An arginine on a loop, flanked by a tyrosine and a valine, marked the binding site on the target, a peptidyl-prolyl cis-trans isomerase from the Patescibacteria group.

Target sequence: MPTVTDLQITDEIIGTGAAAVAGDKVTVQYVGSLTDGTVFDASASHSADGFTFNLGKGEVIQGWDQGVAGMKEGGKRRLVIPASLAYGDRAVGNVIPANSTLIFEVELVKVQK

Starting 75-residue minibinder: NAIDELEDLADIMKEYGAGLPLQTAMIKIVDKKLGKKTAKEVKKIINKFFKSKEEKTPEKIEKLKNKMISAIKSQ

Computed backbone of the complex, before any changes:
């Protein structure tokens, strides 16, 4: 697999609602996987309500702060996030190996201005 | 050991954010490496932290770490 060096964004569905910008509180549903297809995380395994965070504040990895910005409510994106915008050379236990490219499917459920 | 691994995850949280993969990683360490009673207590601490809607500042992450370690050492 070629080395991924930049955030890759594919809009699967363009939402019709409010656009998410830095400073907004957003709620997403997501599934995260490694490049070998292993699912390491999913919002559904934590809560049916999704995951809520403050966009652009470093509460999540840089690839999310960059990749969720500009989504519209109801939209879906595929994000391919290089390690430099994820966890870098740090392993997250045995969940995410060091230097991992992360693939997320993200649905923007709610934007709170 | 479990303490070292949990400390490493806390450091990652301070540096990269307290995303839900960190909760998953902590729970796996606890389930794998601690006795059943201790694991239940420590998981309660972890889950309370990630359920909270408060901003996850480095200070709060340090408090989480200290609570987990204290619970483990009290065994």
């Amino acid at each position: 697999m070629p080395t991924v060096t930049d955030l890759q964004i594919t809009d699967e569905i363009i939402g019709t609602g409010a656009a998410a910008v830095a400073g907004d509180k957003v709620t997403v549903q997501y599934v995260g996987s490694l490049t070998d297809g292993t699912v390491f995380d999913a919002s559904a395994s934590h809560s049916a309500d999704g995951f809520t965070f403050n966009l652009g504040k470093g509460e999540v990895i840089q690839g999310w702060d960059q990749g969720v910005a500009g989504m519209k409510e109801g939209g879906k994106r595929r994000l391919v996030i290089p390690a430099s915008l994820a966890y870098g050379d740090r392993a997250v236990g045995n969940v995410i190996p060091a230097n991992s490219t992360l693939i997320f499917e993200v649905e923007l459920v709610k934007v709170q201005k | 050991n479990a303490i070292d691994e949990l400390e490493d995850l806390a450091d990652i949280m301070k540096e990269y954010g307290a995303g839900l993969p960190l909760q998953t990683a902590m729970i796996k360490i606890v389930d794998k490496k601690l006795g059943k009673k201790t694991a239940k207590e420590v998981k309660k601490i972890i889950n309370k932290f990630f359920k909270s809607k408060e901003e996850k500042t480095p200070e709060k992450i340090e408090k989480l770490k200290n609570k987990m370690i204290s619970a483990i050492k009290s065994q």

The binder's first helix lay against that arginine, target R90, and the following loop and second helix reached target F40, D41 and H46. All structures and changes in binding were computed, and none was checked by experiment.

## Design 1: P21Y + E55Y

Binder loop residue P21 rested on target F40, D41 and I96, while E55, in a later loop, grazed target E59. The design was predicted to bind worse. Y21 hydrogen-bonded to the target V92 backbone and Y55 met target K57 and E59, but binder L9, L22 and A25 lost V92. The bulkier Y21 may have displaced them.

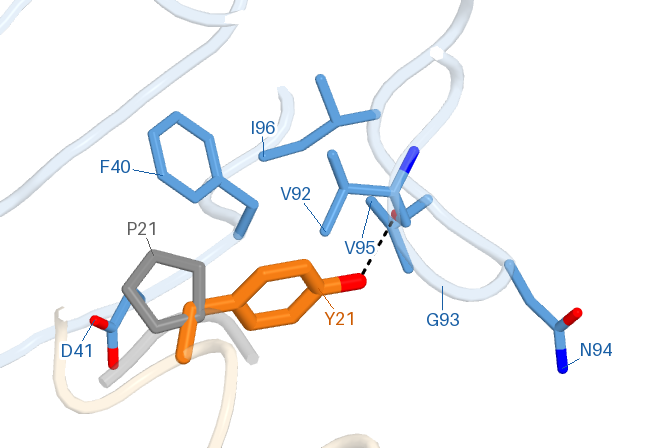
P21Y (old side chain gray, new orange) near target F40, D41, V92 and I96 (blue). These views use one predicted model apiece and draw its polar contacts as dashes; the discussion ignores those that don't recur across predictions.

## Design 2: E15L + A25S

In the binder's first two helices, E15 formed a salt bridge with target R90 and A25 contacted target V92. Predicted binding was worse. Both replacements made only marginal contact, suggesting a cost from lost charge pairing, lost nonpolar packing or both.

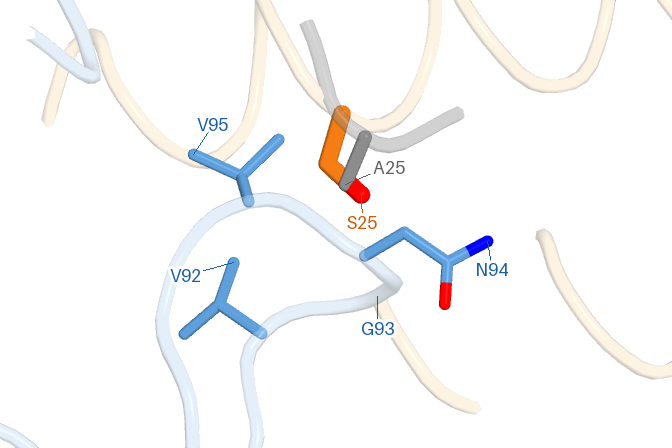
A25S beside target V92 through V95.

## Design 3: I12F + Q23T

Binder I12, in helix 1, lay against target Y87, R90 and V92; Q23, in helix 2, hydrogen-bonded to target H46. This pair was predicted to bind far worse. F12 kept the same partners, but T23 lost the hydrogen bond and binder D8 lost its salt bridge to R90. The larger ring possibly shifted helix 1.

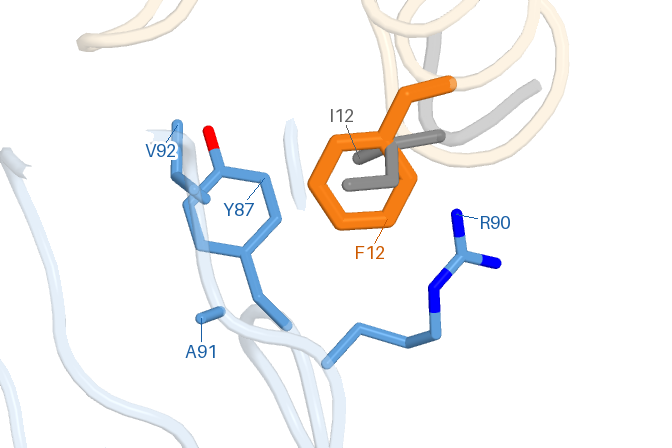
I12F against target Y87, R90 and V92.

## Design 4: E15R + Y16V

Binder E15 paired with target R90, and neighbouring Y16 touched target Y87 and R90. Predicted binding was essentially unchanged. R15 brought like charges together and V16 retained only Y87, but a new salt bridge from binder D11 to R90 may have compensated.

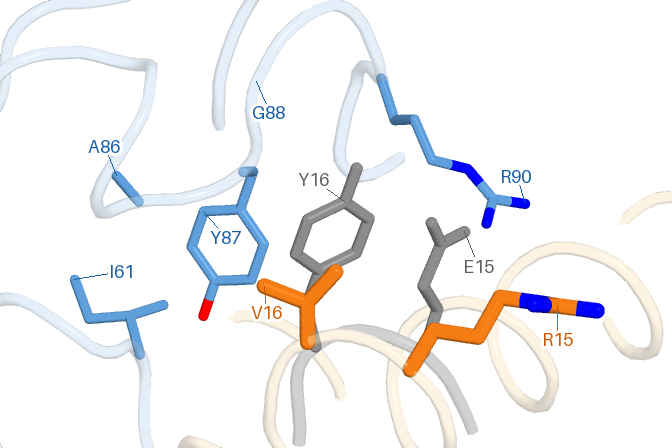
E15R + Y16V near target Y87 and R90.

## Design 5: Y16N + L20G

Binder Y16 leaned on target Y87 and R90, and loop residue L20 on target H46 and F51. The design was predicted to bind better and became the baseline. N16 kept Y87 and hydrogen-bonded to the backbones of target A86 and I61, the latter through its own backbone. G20 made little contact. Reduced bulk perhaps let the main chain settle closer, although neither mutation was tested alone.

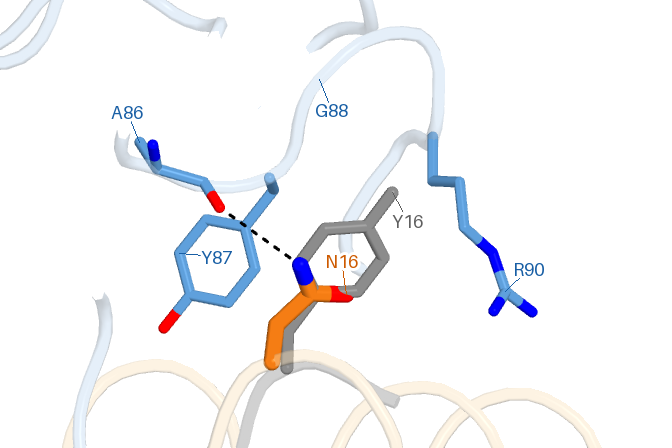
Y16N beside target A86, Y87 and R90.

## Design 6: G20R + E55R

Binder G20 skimmed target Y30, D41, H46 and F51, while E55 sat near the like-charged target E59. With both arginines, the binder was predicted to bind worse. R20 contacted H46 and F51, and R55 reached target K57 and E59. However, hydrogen bonds from binder Q23 to H46 and binder T24 to D41 disappeared, possibly through crowding by R20.

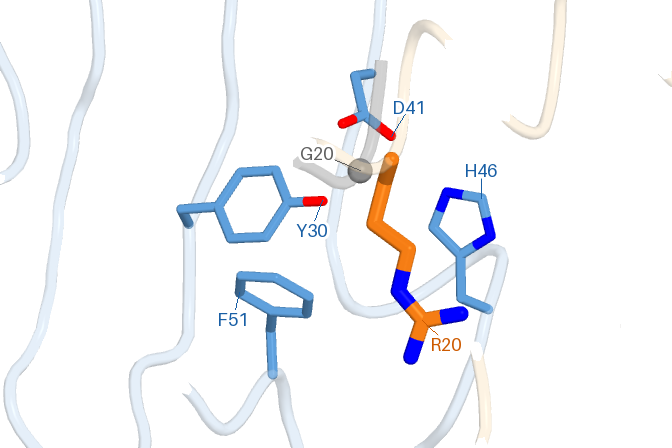
G20R among target Y30, D41, H46 and F51.

## Design 7: L9I

Binder L9, in helix 1, touched target V92. The mutation left predicted binding about the same. I9 preserved that contact, although binder A25 lost its own with V92; either aliphatic isomer apparently served.

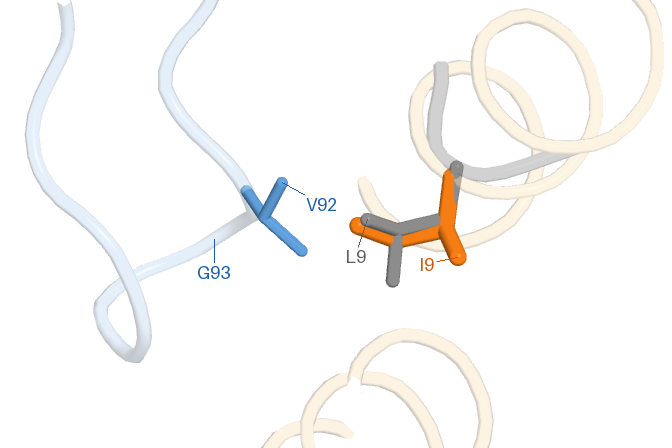
L9I next to target V92 and G93.

## Design 8: Q23H + T24A

Binder Q23 and T24 both hydrogen-bonded to target H46; T24 also bonded to target D41 and touched V95. The result was predicted to bind worse. H23 maintained its bond, but A24 scarcely reached the target, so alanine may have left this space underfilled.

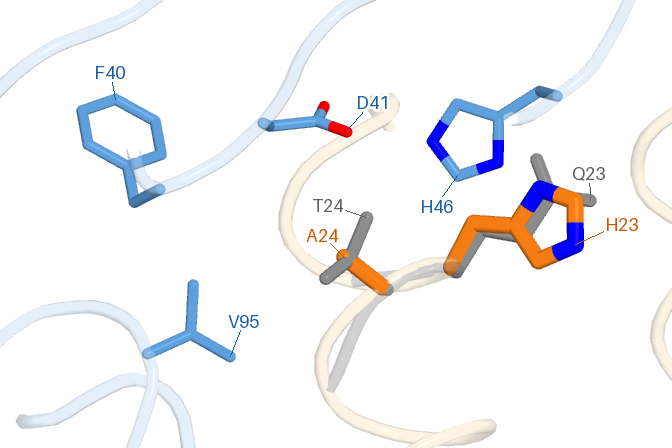
Q23H + T24A facing target F40, D41, H46 and V95.

## Design 9: T24V

Binder T24 offered hydrogen bonds to target D41 and H46 and packing to V95. Valine was predicted to bind about equally well. It fitted against D41 and V95 without those bonds, suggesting that a compact, branched shape mattered more than the hydroxyl.

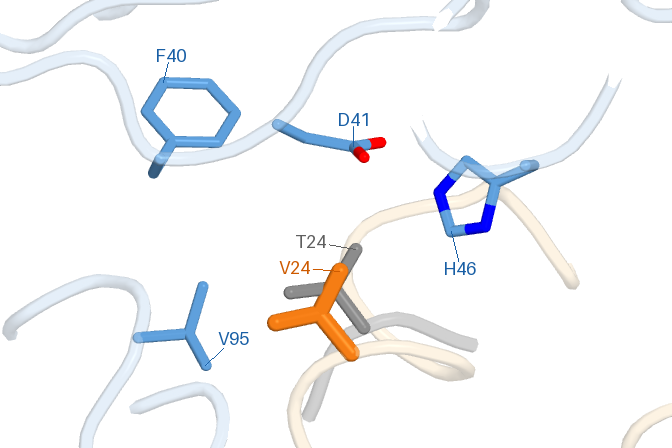
T24V near target D41, H46 and V95.

## Design 10: A18K + Q23N

Binder loop residue A18 shared a backbone hydrogen bond with target E59, and Q23 bonded to target H46. Predicted binding became far worse. Both bonds survived and K18 added packing against E59, so the contacts did not explain the decline.

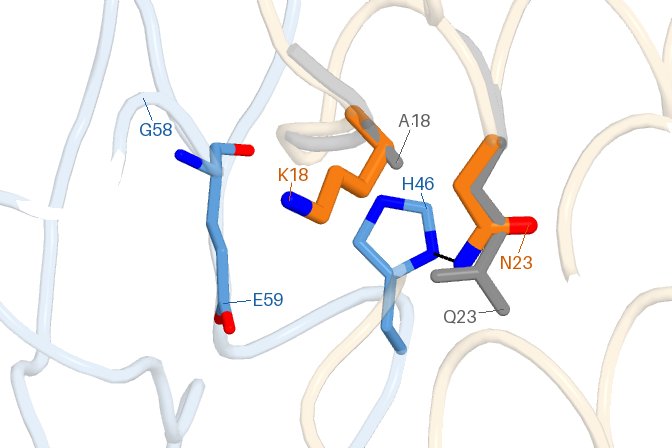
A18K + Q23N with target H46, G58 and E59.

## Design 11: D11W + Q23E

Binder D11, in helix 1, only brushed target R90, while Q23 engaged target H46. This combination was predicted to bind worse. E23 retained H46, and W11 lay on R90, which lost its salt bridge with binder D8. That exchange may have been unfavorable, as may the new charge at position 23.

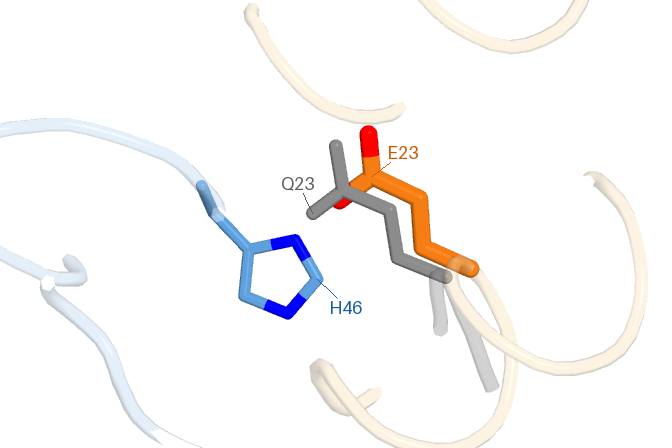
Q23E beside target H46.

## Design 12: D11Q + T24H

Binder D11 sat at the fringe of target R90, and T24 contacted target D41, H46 and V95. The design was predicted to bind far worse. Q11 remained peripheral, and H24 kept only V95. Since valine had been tolerated without hydrogen bonds, a poorly fitting ring was a plausible cause.

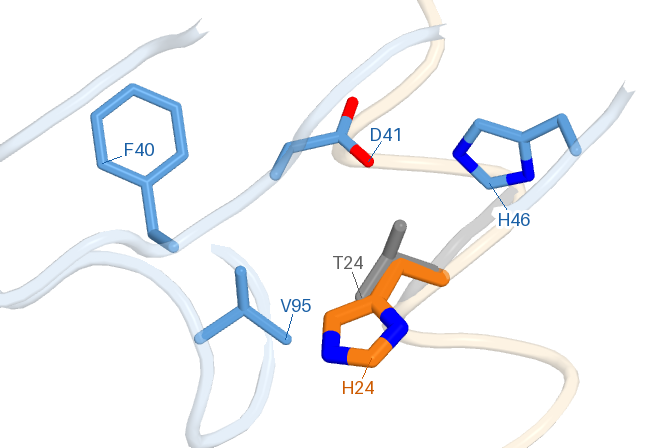
T24H among target F40, D41, H46 and V95.

## Design 13: L22V + E55L

Binder L22, in helix 2, rested on target Y87, and E55 lay near target E59. No appreciable change in binding was predicted. V22 held Y87, while L55 touched target N54, K57 and E59. Relieving the charge repulsion seemingly offered little, and the baseline was kept.

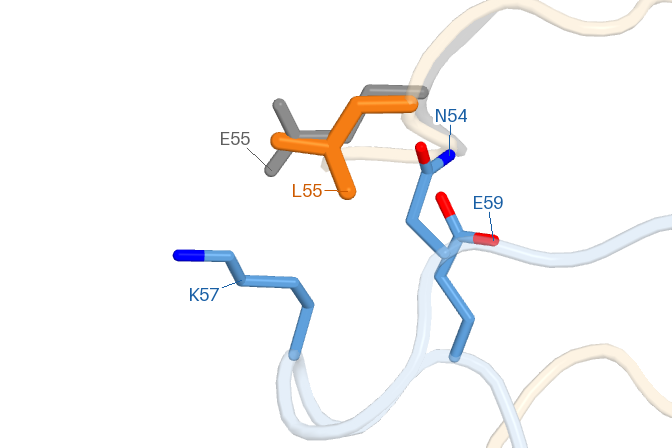
E55L near target N54, K57 and E59.

## Design 14: P21G + L22V

Binder P21 contacted target F40, D41 and I96, and L22 contacted target Y87. Predicted to bind better, this design became the baseline. V22 kept Y87, the G21 backbone bonded to D41, and the backbones of binder G19 and G20 bonded to Y87, although binder Q23 lost its hydrogen bond. Replacing rigid proline plausibly let the loop fit closer, but P21G was not tested alone.

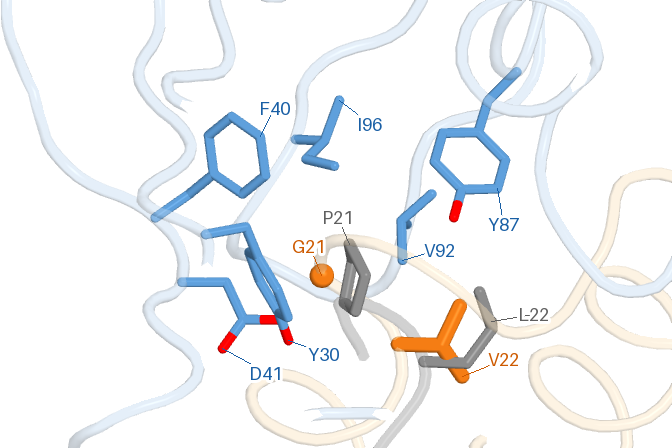
P21G + L22V with target F40, D41, Y87 and I96.

## Design 15: N16Y

Binder N16 bonded to the backbones of target I61 and A86 and touched Y87. The restored tyrosine was predicted to bind better and was carried forward. Y16 gave up A86 but added packing on target R90, and binder G19 exchanged its Y87 bond for backbone bonds with target E59 and I61. In hindsight, the gain in design 5 probably owed more to L20G.

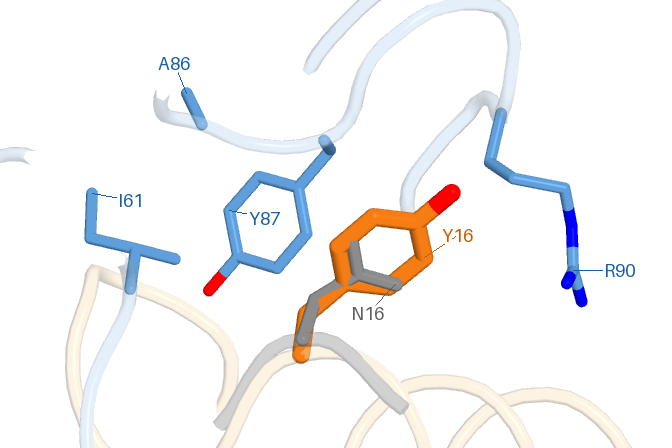
N16Y beside target I61, A86, Y87 and R90.

## Design 16: G21P + E41K

Binder G21 now lightly touched target F40, D41 and Y87; binder E41, in helix 3, had no stable partner. The pair was predicted to bind worse. K41 remained unengaged and P21 regained its original packing, but binder G19 and G20 lost their backbone bonds, consistent with proline constraining the loop.

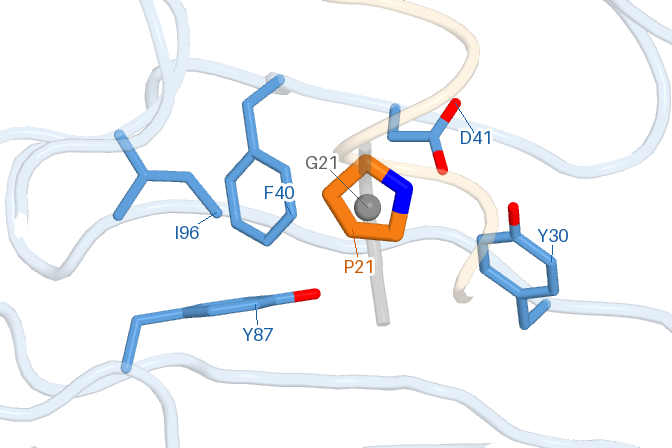
G21P near target F40, D41, Y87 and I96.

## Design 17: A18W + K56L

Binder loop residues A18 and K56 both bonded to target E59 through their backbones; K56 also contacted target F51 and bonded to the T52 backbone. Binding was predicted to be far worse. W18 reached target Y30, F51 and W64, yet binder Y16 and G19 lost their backbone pairing, and L56 lost both hydrogen bonds. Aromatic packing apparently could not replace this network.

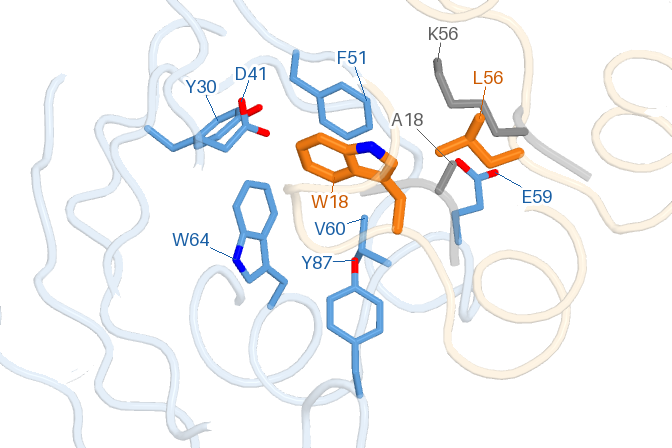
A18W + K56L among target Y30, F51, E59 and W64.

## Design 18: F50Q

Binder F50, in helix 3, lay against target F51. This single mutation was predicted to bind far worse. Q50 still touched F51 and bonded to the target T52 backbone, but binder G19 and G20 lost their backbone bonds. The aromatic ring probably both covered F51 and helped position the loop.

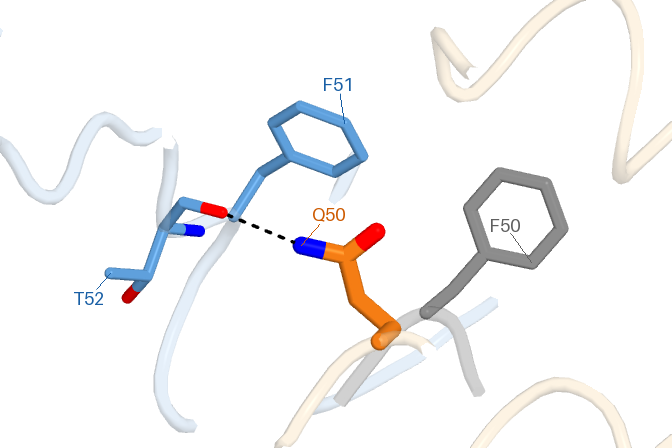
F50Q beside target F51 and T52.

## Final design and target preferences

Design 15 was best overall. It differed from the start by L20G + P21G + L22V and was predicted to bind far better, with a confidently modelled interface.

Final sequence: NAIDELEDLADIMKEYGAGGGVQTAMIKIVDKKLGKKTAKEVKKIINKFFKSKEEKTPEKIEKLKNKMISAIKSQ

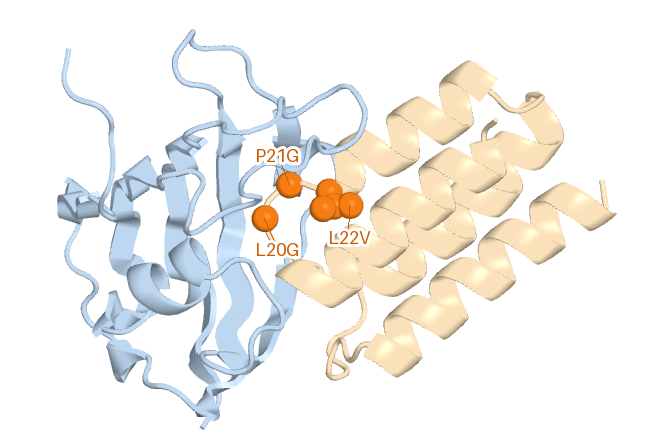
The final complex, with the target pale blue, the binder pale orange and side chains changed from the start as orange spheres.

The predictions favored a binder whose loop, at positions 18–21, had minimal side chains and offered backbone hydrogen bonds to target E59, I61 and Y87. Around target R90, Y87 and V92, the preferred binder placed acidic D8 and E15, aliphatic residues at 9, 12, 22 and 25, and aromatic Y16. Threonine or valine suited binder position 24, and phenylalanine at 50 suited target F51. Binder Q23 and K56 appeared worth retaining, although neither was mutated alone. The predictions disfavored glutamine at 50 and, on the evidence of paired mutations, bulky replacements at 12, 18, 20, 21 or 24 and proline at 21.